# An antibody Fv against NLRC4, one mutant at a time

Our target is a sequence from isoform 4 of NLR family CARD domain-containing protein 4 (NLRC4), and our binder is an antibody Fv. All structures and binding effects here are computed, not measured.

Target: MNFIKDNSRALIQRMGMTVIKQITDDLFVWNVLNREEVNIICCEKVEQDAARGIIHMILKKGSESCNLFLKSLKEWNYPLFQDLNGQSLLTA

Starting design: VH: EVQLQESGPGLVQPSQSLSITCTVSGFSLDGYAIHWVRQSPGKGLEWLGVIRSDDFANYNAAFISRLSISKDNSKSQVFFKMNSLQTNDTAIYFCVRAVGLPRAMDYWGQGTLVTVSA VL: DVLMTQTPLSLPVSLGDQASISCRSSQTLLGFSGYNYLEWYLQKPGQSPKLLIYKASNRASGVPDRFSGSGSGTDFTLKISRVEAADLGVYYCFQTSTGPFTFGGGTKLEIK

The predicted pose of the binder on its target:
């Protein structure tokens, strides 16, 4: 998905561990991630490494998985999604 | 006001297909997941599947071979189809909105009774 | 599938009593988030189920504070501090930690 590719550095820096954990739970229950993949993300101590891991996994899985990631991101960190999606449309 | 209403056939013969339409109002289907749940005297409440806001559906593995869920956002309708019904599929069928992607089923339809009898 | 076991099957009470209903899961419901993905529903006769509690302990909108949920992992409890006539019916626990999502068998809260 172009949005995630285009914003991957900002997502890695800005998602935060709490948001990553919520998104991981959502992607697991939606069958985007399996138990092994969840365990890999859960073992990361540095939030940027966990974010990088989840982004790499969803990009390899294709556009449907990327759309589900974005829906979960909107739920748990809407201000970040809003900022990255269209800075010209965001209010001051 | 958030509302969901199921419309189904009432009576179905064994081996035939069941089609139920869930019509929603007071919210947009592109923002919420819709679950399907049934209730029978023998098995209580059973979760059948969910269609997410992005049209992707997840099914209970026990039903995946004969169940499909789809929707039309423009008509505010969700469609439930289950093939190869048997008498033990007799139940009240509910469509249900989830508030928390796809958790916390906060608004339930009234349910539609489906009886499978020869 | 995650097996959800509720006890008791029937709980007779007098109005004004405290009631306690147990739900046990065959696997942990605790997510990576630290939340437990367990919900409680009440079904009154002739009605659809209504959400009471989500994430094990959060009350849904409009649910009185005499309902409380607790527990973590595999053991969960719903408590009703002062039972009213409107609380009678069947209580179900429900897990959304792992697909397929599963209900408990129900606990009927009824008058002695």
């Amino acid at each position: 998905m172009n949005f995630i590719k285009d914003n991957s550095r900002a997502l890695i820096q800005r998602m935060g561990m709490t948001v990553i954990k919520q998104i991981t739970d959502d992607l697991f229950v939606w069958n985007v991630l399996n138990r092994e993949e969840v365990n890999i993300i859960c073992c990361e101590k540095v939030e940027q490494d966990a974010a990088r891991g989840i982004i790499h996994m969803i990009l390899k899985k294709g556009s449907e998985s990327c759309n589900l990631f974005l829906k979960s991101l909107k739920e748990w960190n809407y201000p970040l999604f809003q900022d990255l999606n269209g800075q010209s449309l965001l209010t001051a | 006001e958030v509302q969901l209403q199921e419309s189904g056939p009432g009576l179905v013969q064994p081996s035939q297909s069941l089609s139920i339409t869930c019509t929603v109002s007071g919210f947009s289907l592109d923002g919420y997941a819709i679950h399907w749940v049934r209730q029978s005297p023998g098995k209580g409440l059973e979760w059948l599947g969910v269609i997410r806001s992005d049209d992707f559906a997840n099914y209970n593995a026990a039903f995946i071979s004969r169940l499909s869920i789809s929707k039309d956002n423009s008509k505010s309708q969700v469609f439930f189809k289950m093939n190869s019904l048997q008498t033990n599929d007799t139940a009240i069928y509910f469509c249900v909105r989830a508030v928390g992607l796809p958790r916390a089923m906060d608004y339930w339809g009234q349910g539609t009774l489906v009886t499978v009898s020869a | 599938d995650v097996l959800m076991t509720q006890t008791p099957l029937s709980l007779p009470v007098s109005l004004g009593d405290q009631a306690s209903i147990s739900c046990r899961s065959s696997q942990t419901l605790l997510g990576f988030s630290g939340y437990n993905y367990l919900e409680w529903y009440l079904q009154k006769p002739g009605q659809s189920p209504k959400l009471l509690i989500y994430k094990a302990s959060n009350r849904a909108s409009g649910v009185p504070d005499r309902f409380s949920g607790s527990g973590s992992g595999t053991d969960f409890t719903l408590k009703i501090s002062r039972v009213e006539a409107a609380d009678l019916g069947v209580y179900y626990c429900f897990q959304t930690s792992t697909g397929p999502f599963t209900f408990g068998g129900g606990t009927k809260l009824e008058i002695k």

Numbering is sequential along each chain, rather than following an antibody scheme.

The Fv sits on a mostly helical surface. Light-chain CDR-L1 gathers around target D25, with F32 resting against target K21, T24 and C42, while CDR-L3 covers target F28 and V29. Heavy-chain CDR-H3 lies over target V29 and W30, and its R103 forms a salt bridge with target D26. CDR-H2 reaches target W30, E64, L68 and K71.

We compare each mutant with the baseline, the best design so far.

## Around target D25 and V29

Q: Is light-chain Y35->R + Y37->E + F101->W predicted to bind better?

A: No, predicted binding falls sharply. In the baseline, these tyrosines touch target Q22 and hydrogen-bond to target D25, respectively, while the phenylalanine covers target V29. The mutant has no reliable pose. Glutamate beside an aspartate suggests repulsion, but any of the mutations could be responsible.

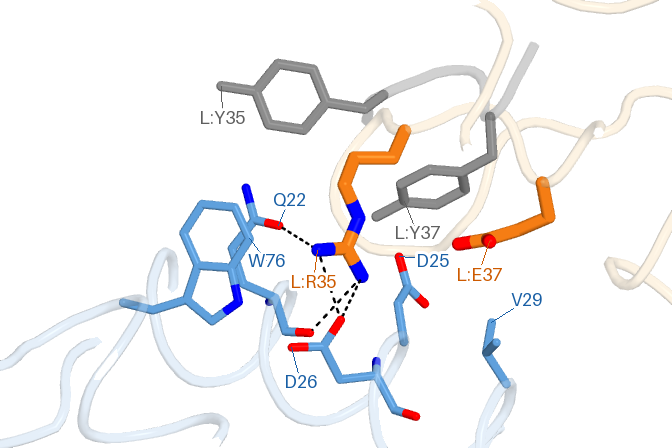
Light-chain Y35->R + Y37->E near target Q22, D25 and D26, with old side chains gray, new ones orange and target residues blue. The close-ups each come from a single predicted structure, whose polar contacts are dashed; some don't hold up in repeat predictions, and the text doesn't count them.

Q: Compared with the baseline, does light-chain S33->Q + Y37->V improve predicted binding?

A: No, it declines steeply. Both original residues hydrogen-bond to target D25, the serine through backbone and side chain alike. Valine cannot replace the tyrosine hydroxyl, and glutamine may be too long, though no trustworthy pose emerges to check this.

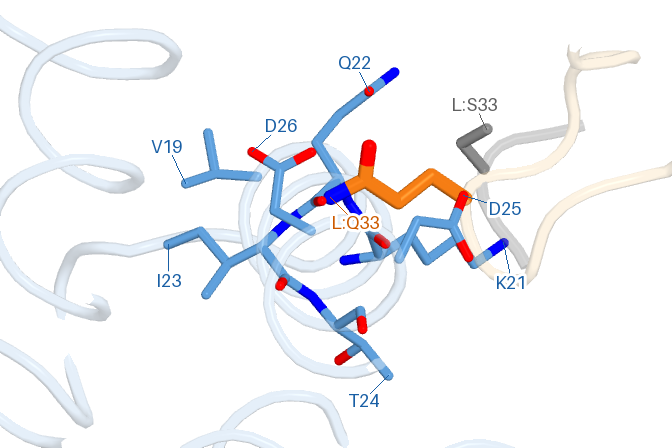
Light-chain S33->Q near target Q22 and D25, with the mutant laid onto the earlier pose.

Q: Does light-chain F101->N reduce predicted affinity?

A: Yes, it appears to. The phenylalanine lies against target V29, and a small polar amide probably covers that hydrophobic side chain poorly. The mutant's placement is uncertain.

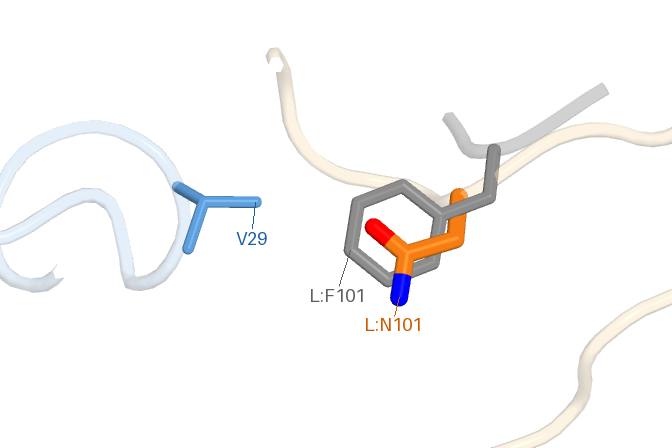
Light-chain F101->N beside target V29.

Q: Suppose we introduce heavy-chain D54->I + light-chain G31->R + S33->R. Is binding predicted to drop?

A: Yes, a long way. The aspartate only grazes target L68 and K71, and the glycine target D25, but the serine is closely bonded to D25. Arginines might seem natural partners for that acid, yet no dependable pose results. Their bulk may crowd the loop.

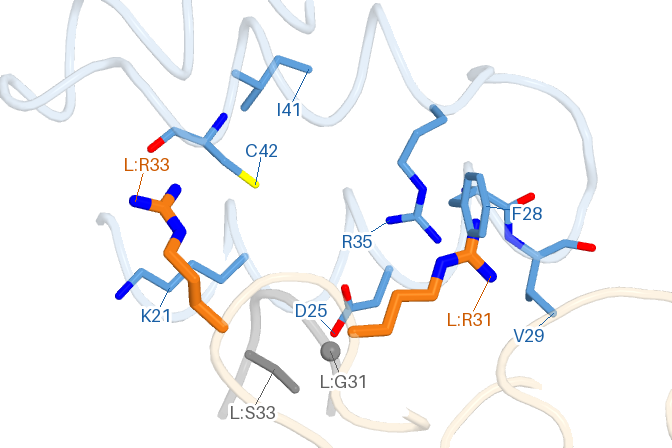
Light-chain S33->R + G31->R near target K21, D25 and F28, with the mutant laid onto the earlier pose.

## CDR-H3 and the light-chain loops

Q: Does heavy-chain V99->K + L101->P bind better in the model?

A: Yes, predicted binding goes up, and both mutations enter the baseline. Position 99 has no stable target contact before or after. Position 101 trades target W30 and K71 for E75. Heavy-chain D54 gains contact with target K71, while heavy-chain S53 loses its hydrogen bond there and some other packing lapses. These contacts do not explain the gain, though proline may stiffen the loop usefully.

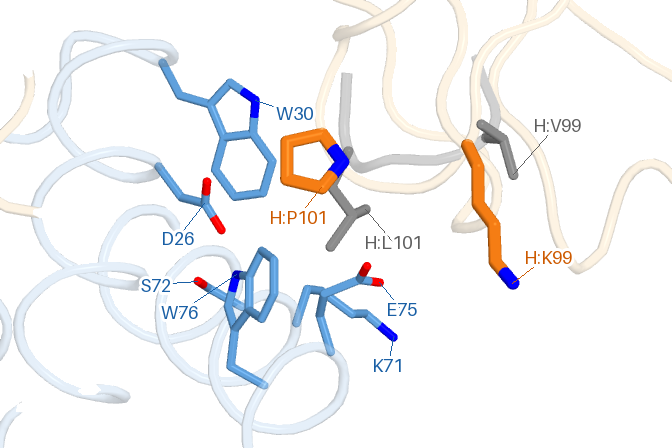
Heavy-chain L101->P + V99->K near target W30, K71 and E75.

Q: Against this baseline, is light-chain F32->W + T98->Q + G99->M expected to improve binding?

A: Yes, predicted binding improves, and we keep all three. Tryptophan retains the phenylalanine's contacts with target K21, T24, I41 and C42 and its backbone bond to D25, and also reaches M17 and I20. Glutamine stays on target F28. Methionine meets target W30, where glycine only skirted V29 and N31. The bond from heavy-chain S53 to target K71 also returns. Fuller hydrophobic coverage is a plausible cause, but the credit belongs to the group.

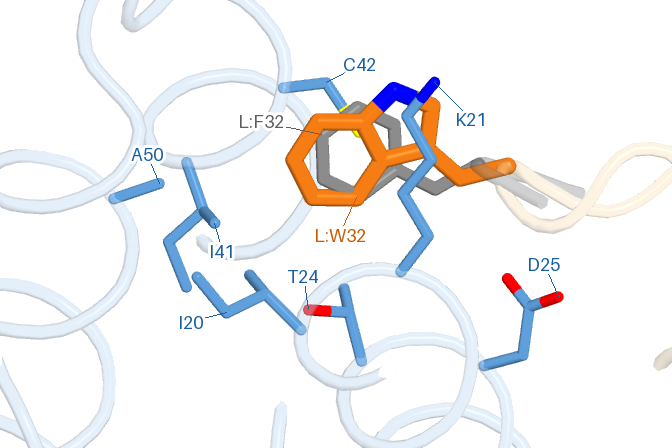
Light-chain F32->W among target I20, K21, T24, I41 and C42.

## Around target E64, D25 and F28

Q: Does heavy-chain F56->P + light-chain Y37->E lower the modelled affinity?

A: Yes, it decreases. The phenylalanine's packing against target E64 gives way to a faint touch on K71, and glutamate loses the tyrosine's hold on target D25. New hydrogen bonds from CDR-L3 to target V29 and N31 apparently fail to compensate.

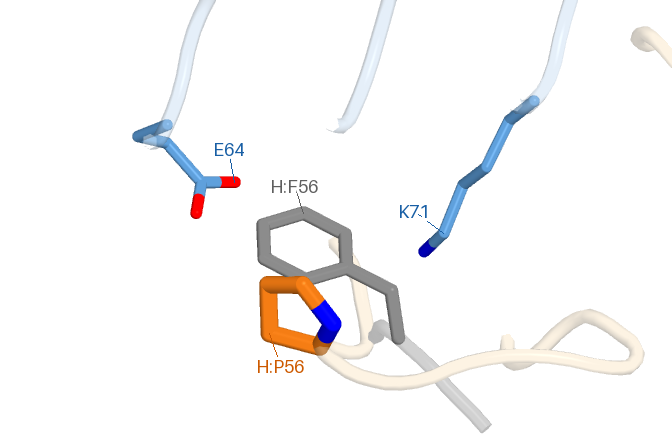
Heavy-chain F56->P near target E64 and K71, with the old binder laid onto the new pose.

Q: Assume light-chain S33->T + Y37->E + M99->R. Is binding predicted to fall?

A: Yes, heavily. These mutations alter both hydrogen-bonding partners of target D25 and put a charge where methionine meets target W30. The pose is unreliable, so we cannot apportion blame, although every mutant carrying light-chain Y37->E has fared poorly.

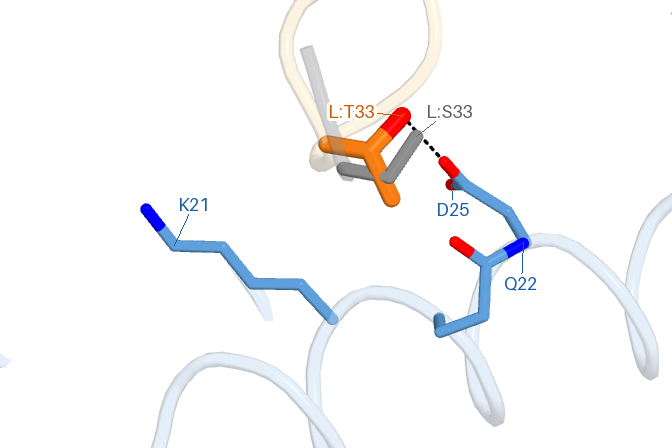
Light-chain S33->T near target K21, Q22 and D25.

Q: Does light-chain S97->G raise predicted binding?

A: No, it stays about the same, and the baseline stands. Serine and glycine both merely brush target F28 and V29, so the hydroxyl seems to contribute little.

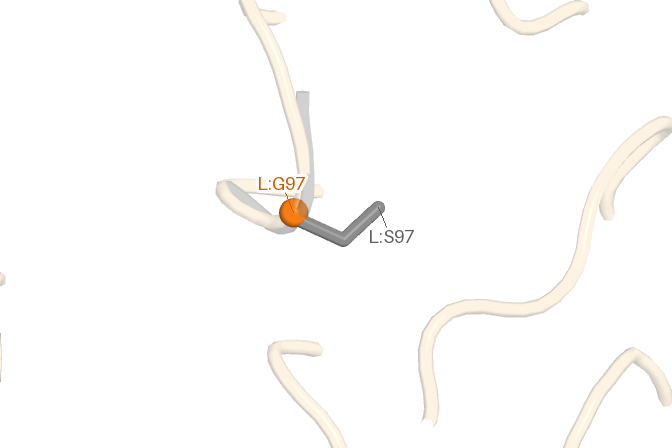
Light-chain S97->G, with no target residue close enough to be drawn.

## CDR-L1 and CDR-L3

Q: Relative to the baseline, does light-chain W32->I + S33->N improve computed binding?

A: No, it declines greatly. Isoleucine keeps target K21, T24 and C42 but gives up M17, I20 and I41. Asparagine preserves the bonds to target D25 and adds one to Q22, while CDR-H2 contacts reshuffle. The extra polar contact seems a poor exchange for the tryptophan's surface.

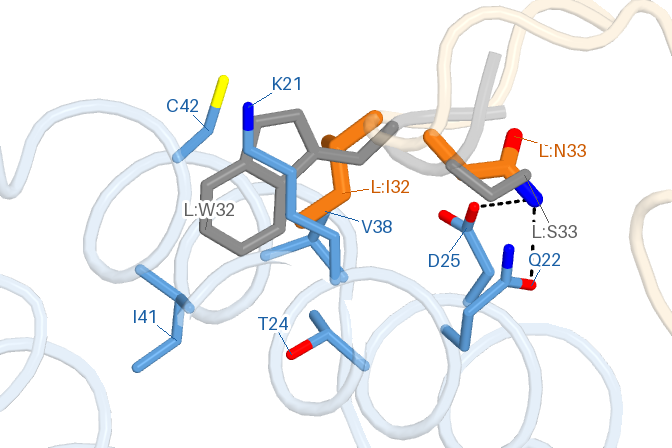
Light-chain W32->I + S33->N near target K21, Q22, D25 and C42.

Q: Does light-chain G31->W + S33->N weaken predicted affinity?

A: Yes, markedly. Glycine at the edge of target D25 becomes a bulky ring, and the serine bonded to D25 becomes a larger amide. Crowding is possible, but no convincing pose shows it. Asparagine is shared with the previous mutant, so it is suspect in both.

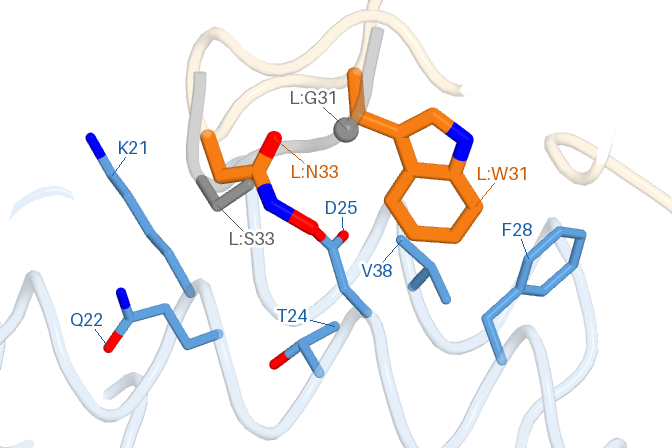
Light-chain S33->N + G31->W near target Q22, D25 and F28.

Q: If we introduce light-chain T96->I, is binding predicted to drop?

A: No, it is predicted to rise, and this becomes the baseline. Both side chains make only glancing contact with target V29, so the contacts offer no explanation. Isoleucine may support the loop's own packing. Here the gain does belong to a single mutation.

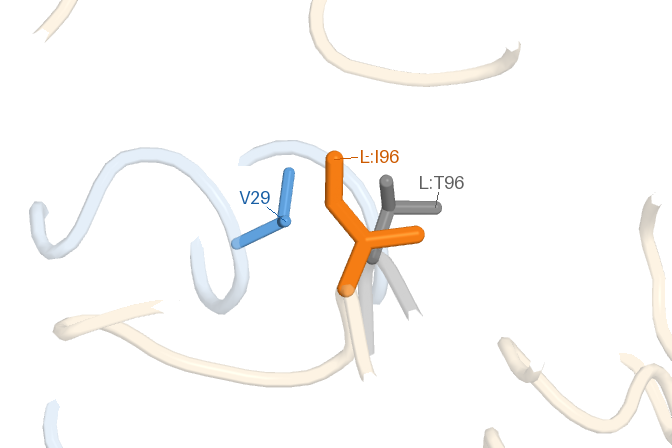
Light-chain T96->I near target V29.

## Across the heavy-chain and light-chain contacts

Q: Is heavy-chain A33->D + light-chain G31->L predicted to bind better?

A: No, predicted binding is about level, so we keep neither. Alanine hardly reaches target W30, whereas aspartate forms a salt bridge with K71. Leucine packs against target D25 and F28, beyond glycine's reach. However, heavy-chain R103 leaves target D26 and V29 for E75. Gains and losses may cancel.

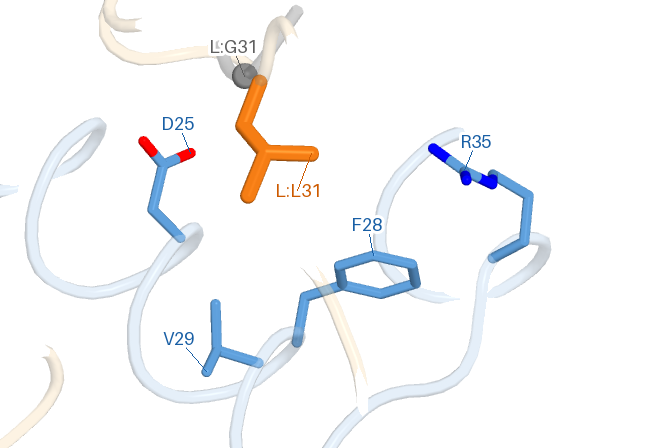
Light-chain G31->L near target D25, F28 and V29.

Q: Does heavy-chain F56->Y + light-chain F101->Y improve on the baseline's modelled binding?

A: No, it falls far behind. The heavy-chain tyrosine keeps target E64, adds a hydrogen bond to it and reaches L68, while the light-chain tyrosine stays on target V29. But heavy-chain V50 and P102 lose target W30, and heavy-chain R103 swaps target D26 for E75. Small hydroxyls may be enough to unsettle the central fit.

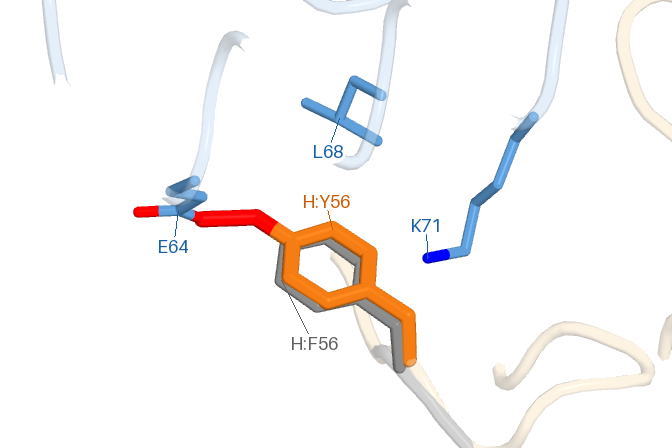
Heavy-chain F56->Y near target E64, L68 and K71, with the old binder laid onto the new pose.

Q: Does heavy-chain P102->S + light-chain W32->F + Q98->G reduce the expected affinity?

A: Yes, predicted affinity drops substantially. Serine exchanges proline's packing on target V29 and W30 for a hydrogen bond to D26, which heavy-chain R103 releases. Phenylalanine no longer reaches target M17, I20 or I41, and glycine leaves target F28. Losing so much packing probably matters.

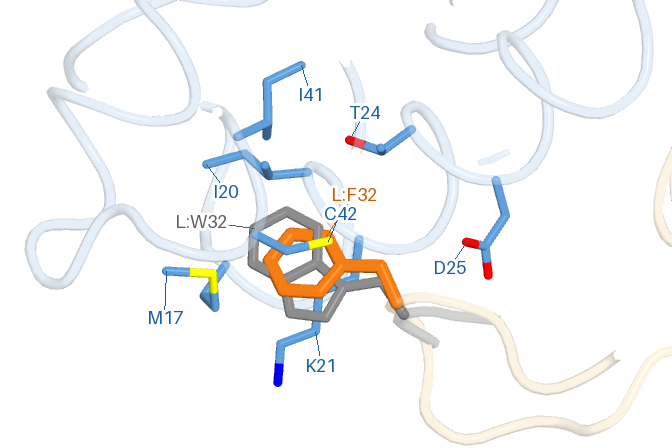
Light-chain W32->F among target M17, I20, K21 and I41.

Q: Suppose we make light-chain W32->V + Q98->I. Is binding predicted to drop?

A: Yes, it is. Valine also falls short of target M17, I20 and I41, and isoleucine only skims target F28, where glutamine rested. Both are hydrophobic, which suggests that reach and shape matter too.

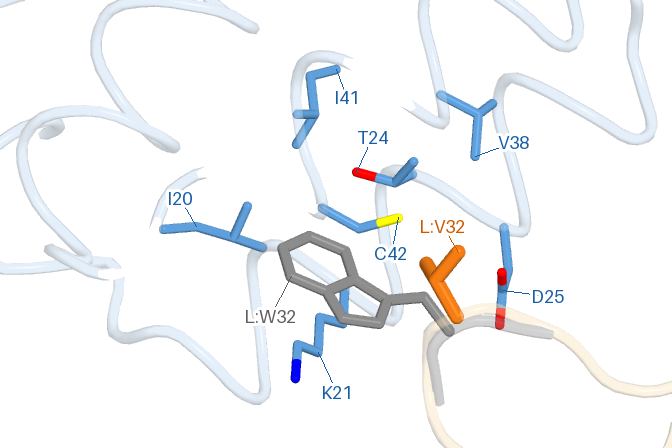
Light-chain W32->V near target I20, K21, I41 and C42.

Q: Does heavy-chain S53->D + F56->A + light-chain G31->N bind better in the prediction?

A: No, predicted binding is much weaker. Aspartate turns serine's hydrogen bond with target K71 into a salt bridge, and asparagine presses closer to target D25 than glycine does. Yet alanine nearly loses target E64, and heavy-chain R103 again leaves target D26 and V29 for E75. Those losses seem to outweigh the new charge pair.

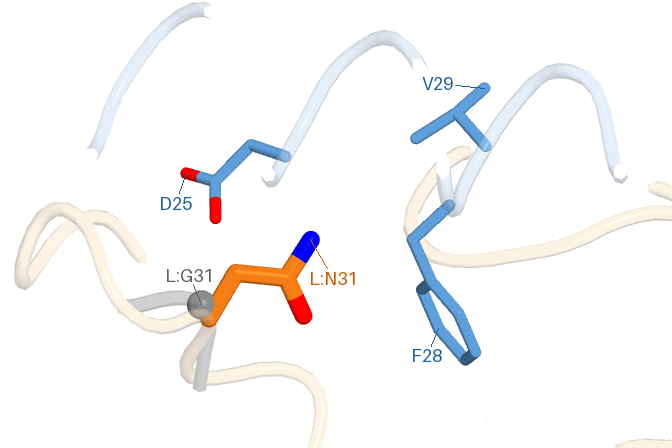
Light-chain G31->N near target D25, F28 and V29.

## The whole interface

The best design carries heavy-chain V99->K + L101->P and light-chain F32->W + T96->I + T98->Q + G99->M. It is predicted to bind far better than the start, with a confidently modelled interface.

Final design: VH: EVQLQESGPGLVQPSQSLSITCTVSGFSLDGYAIHWVRQSPGKGLEWLGVIRSDDFANYNAAFISRLSISKDNSKSQVFFKMNSLQTNDTAIYFCVRAKGPPRAMDYWGQGTLVTVSA VL: DVLMTQTPLSLPVSLGDQASISCRSSQTLLGWSGYNYLEWYLQKPGQSPKLLIYKASNRASGVPDRFSGSGSGTDFTLKISRVEAADLGVYYCFQISQMPFTFGGGTKLEIK

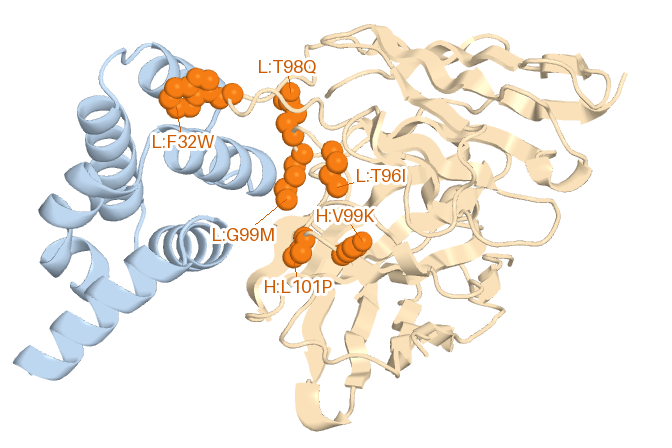
The final complex, with the target pale blue, the binder pale orange and side chains that differ from the start as orange spheres.

What does this target want? The predictions favor a large aromatic at light-chain 32, with tryptophan spanning target M17, I20, K21, T24, I41 and C42. At target D25, they favor the neutral hydroxyls of light-chain S33 and Y37. Around target F28, V29 and W30, they favor close packing from light-chain Q98, M99 and F101 and heavy-chain V50, R52 and P102. Heavy-chain R103 supplies a positive charge for target D26, S53 a hydrogen bond to target K71, and F56 a ring against target E64.

Light-chain I96 and the heavy-chain K99 and P101 pair are also favored, despite little direct contact in the final model.

The predictions discourage an acid at light-chain 37, a larger residue at 33, a smaller one at 32 and a small polar one at 101, although only the last is tested alone. They also give little support to adding a hydrogen bond or salt bridge at the expense of existing packing.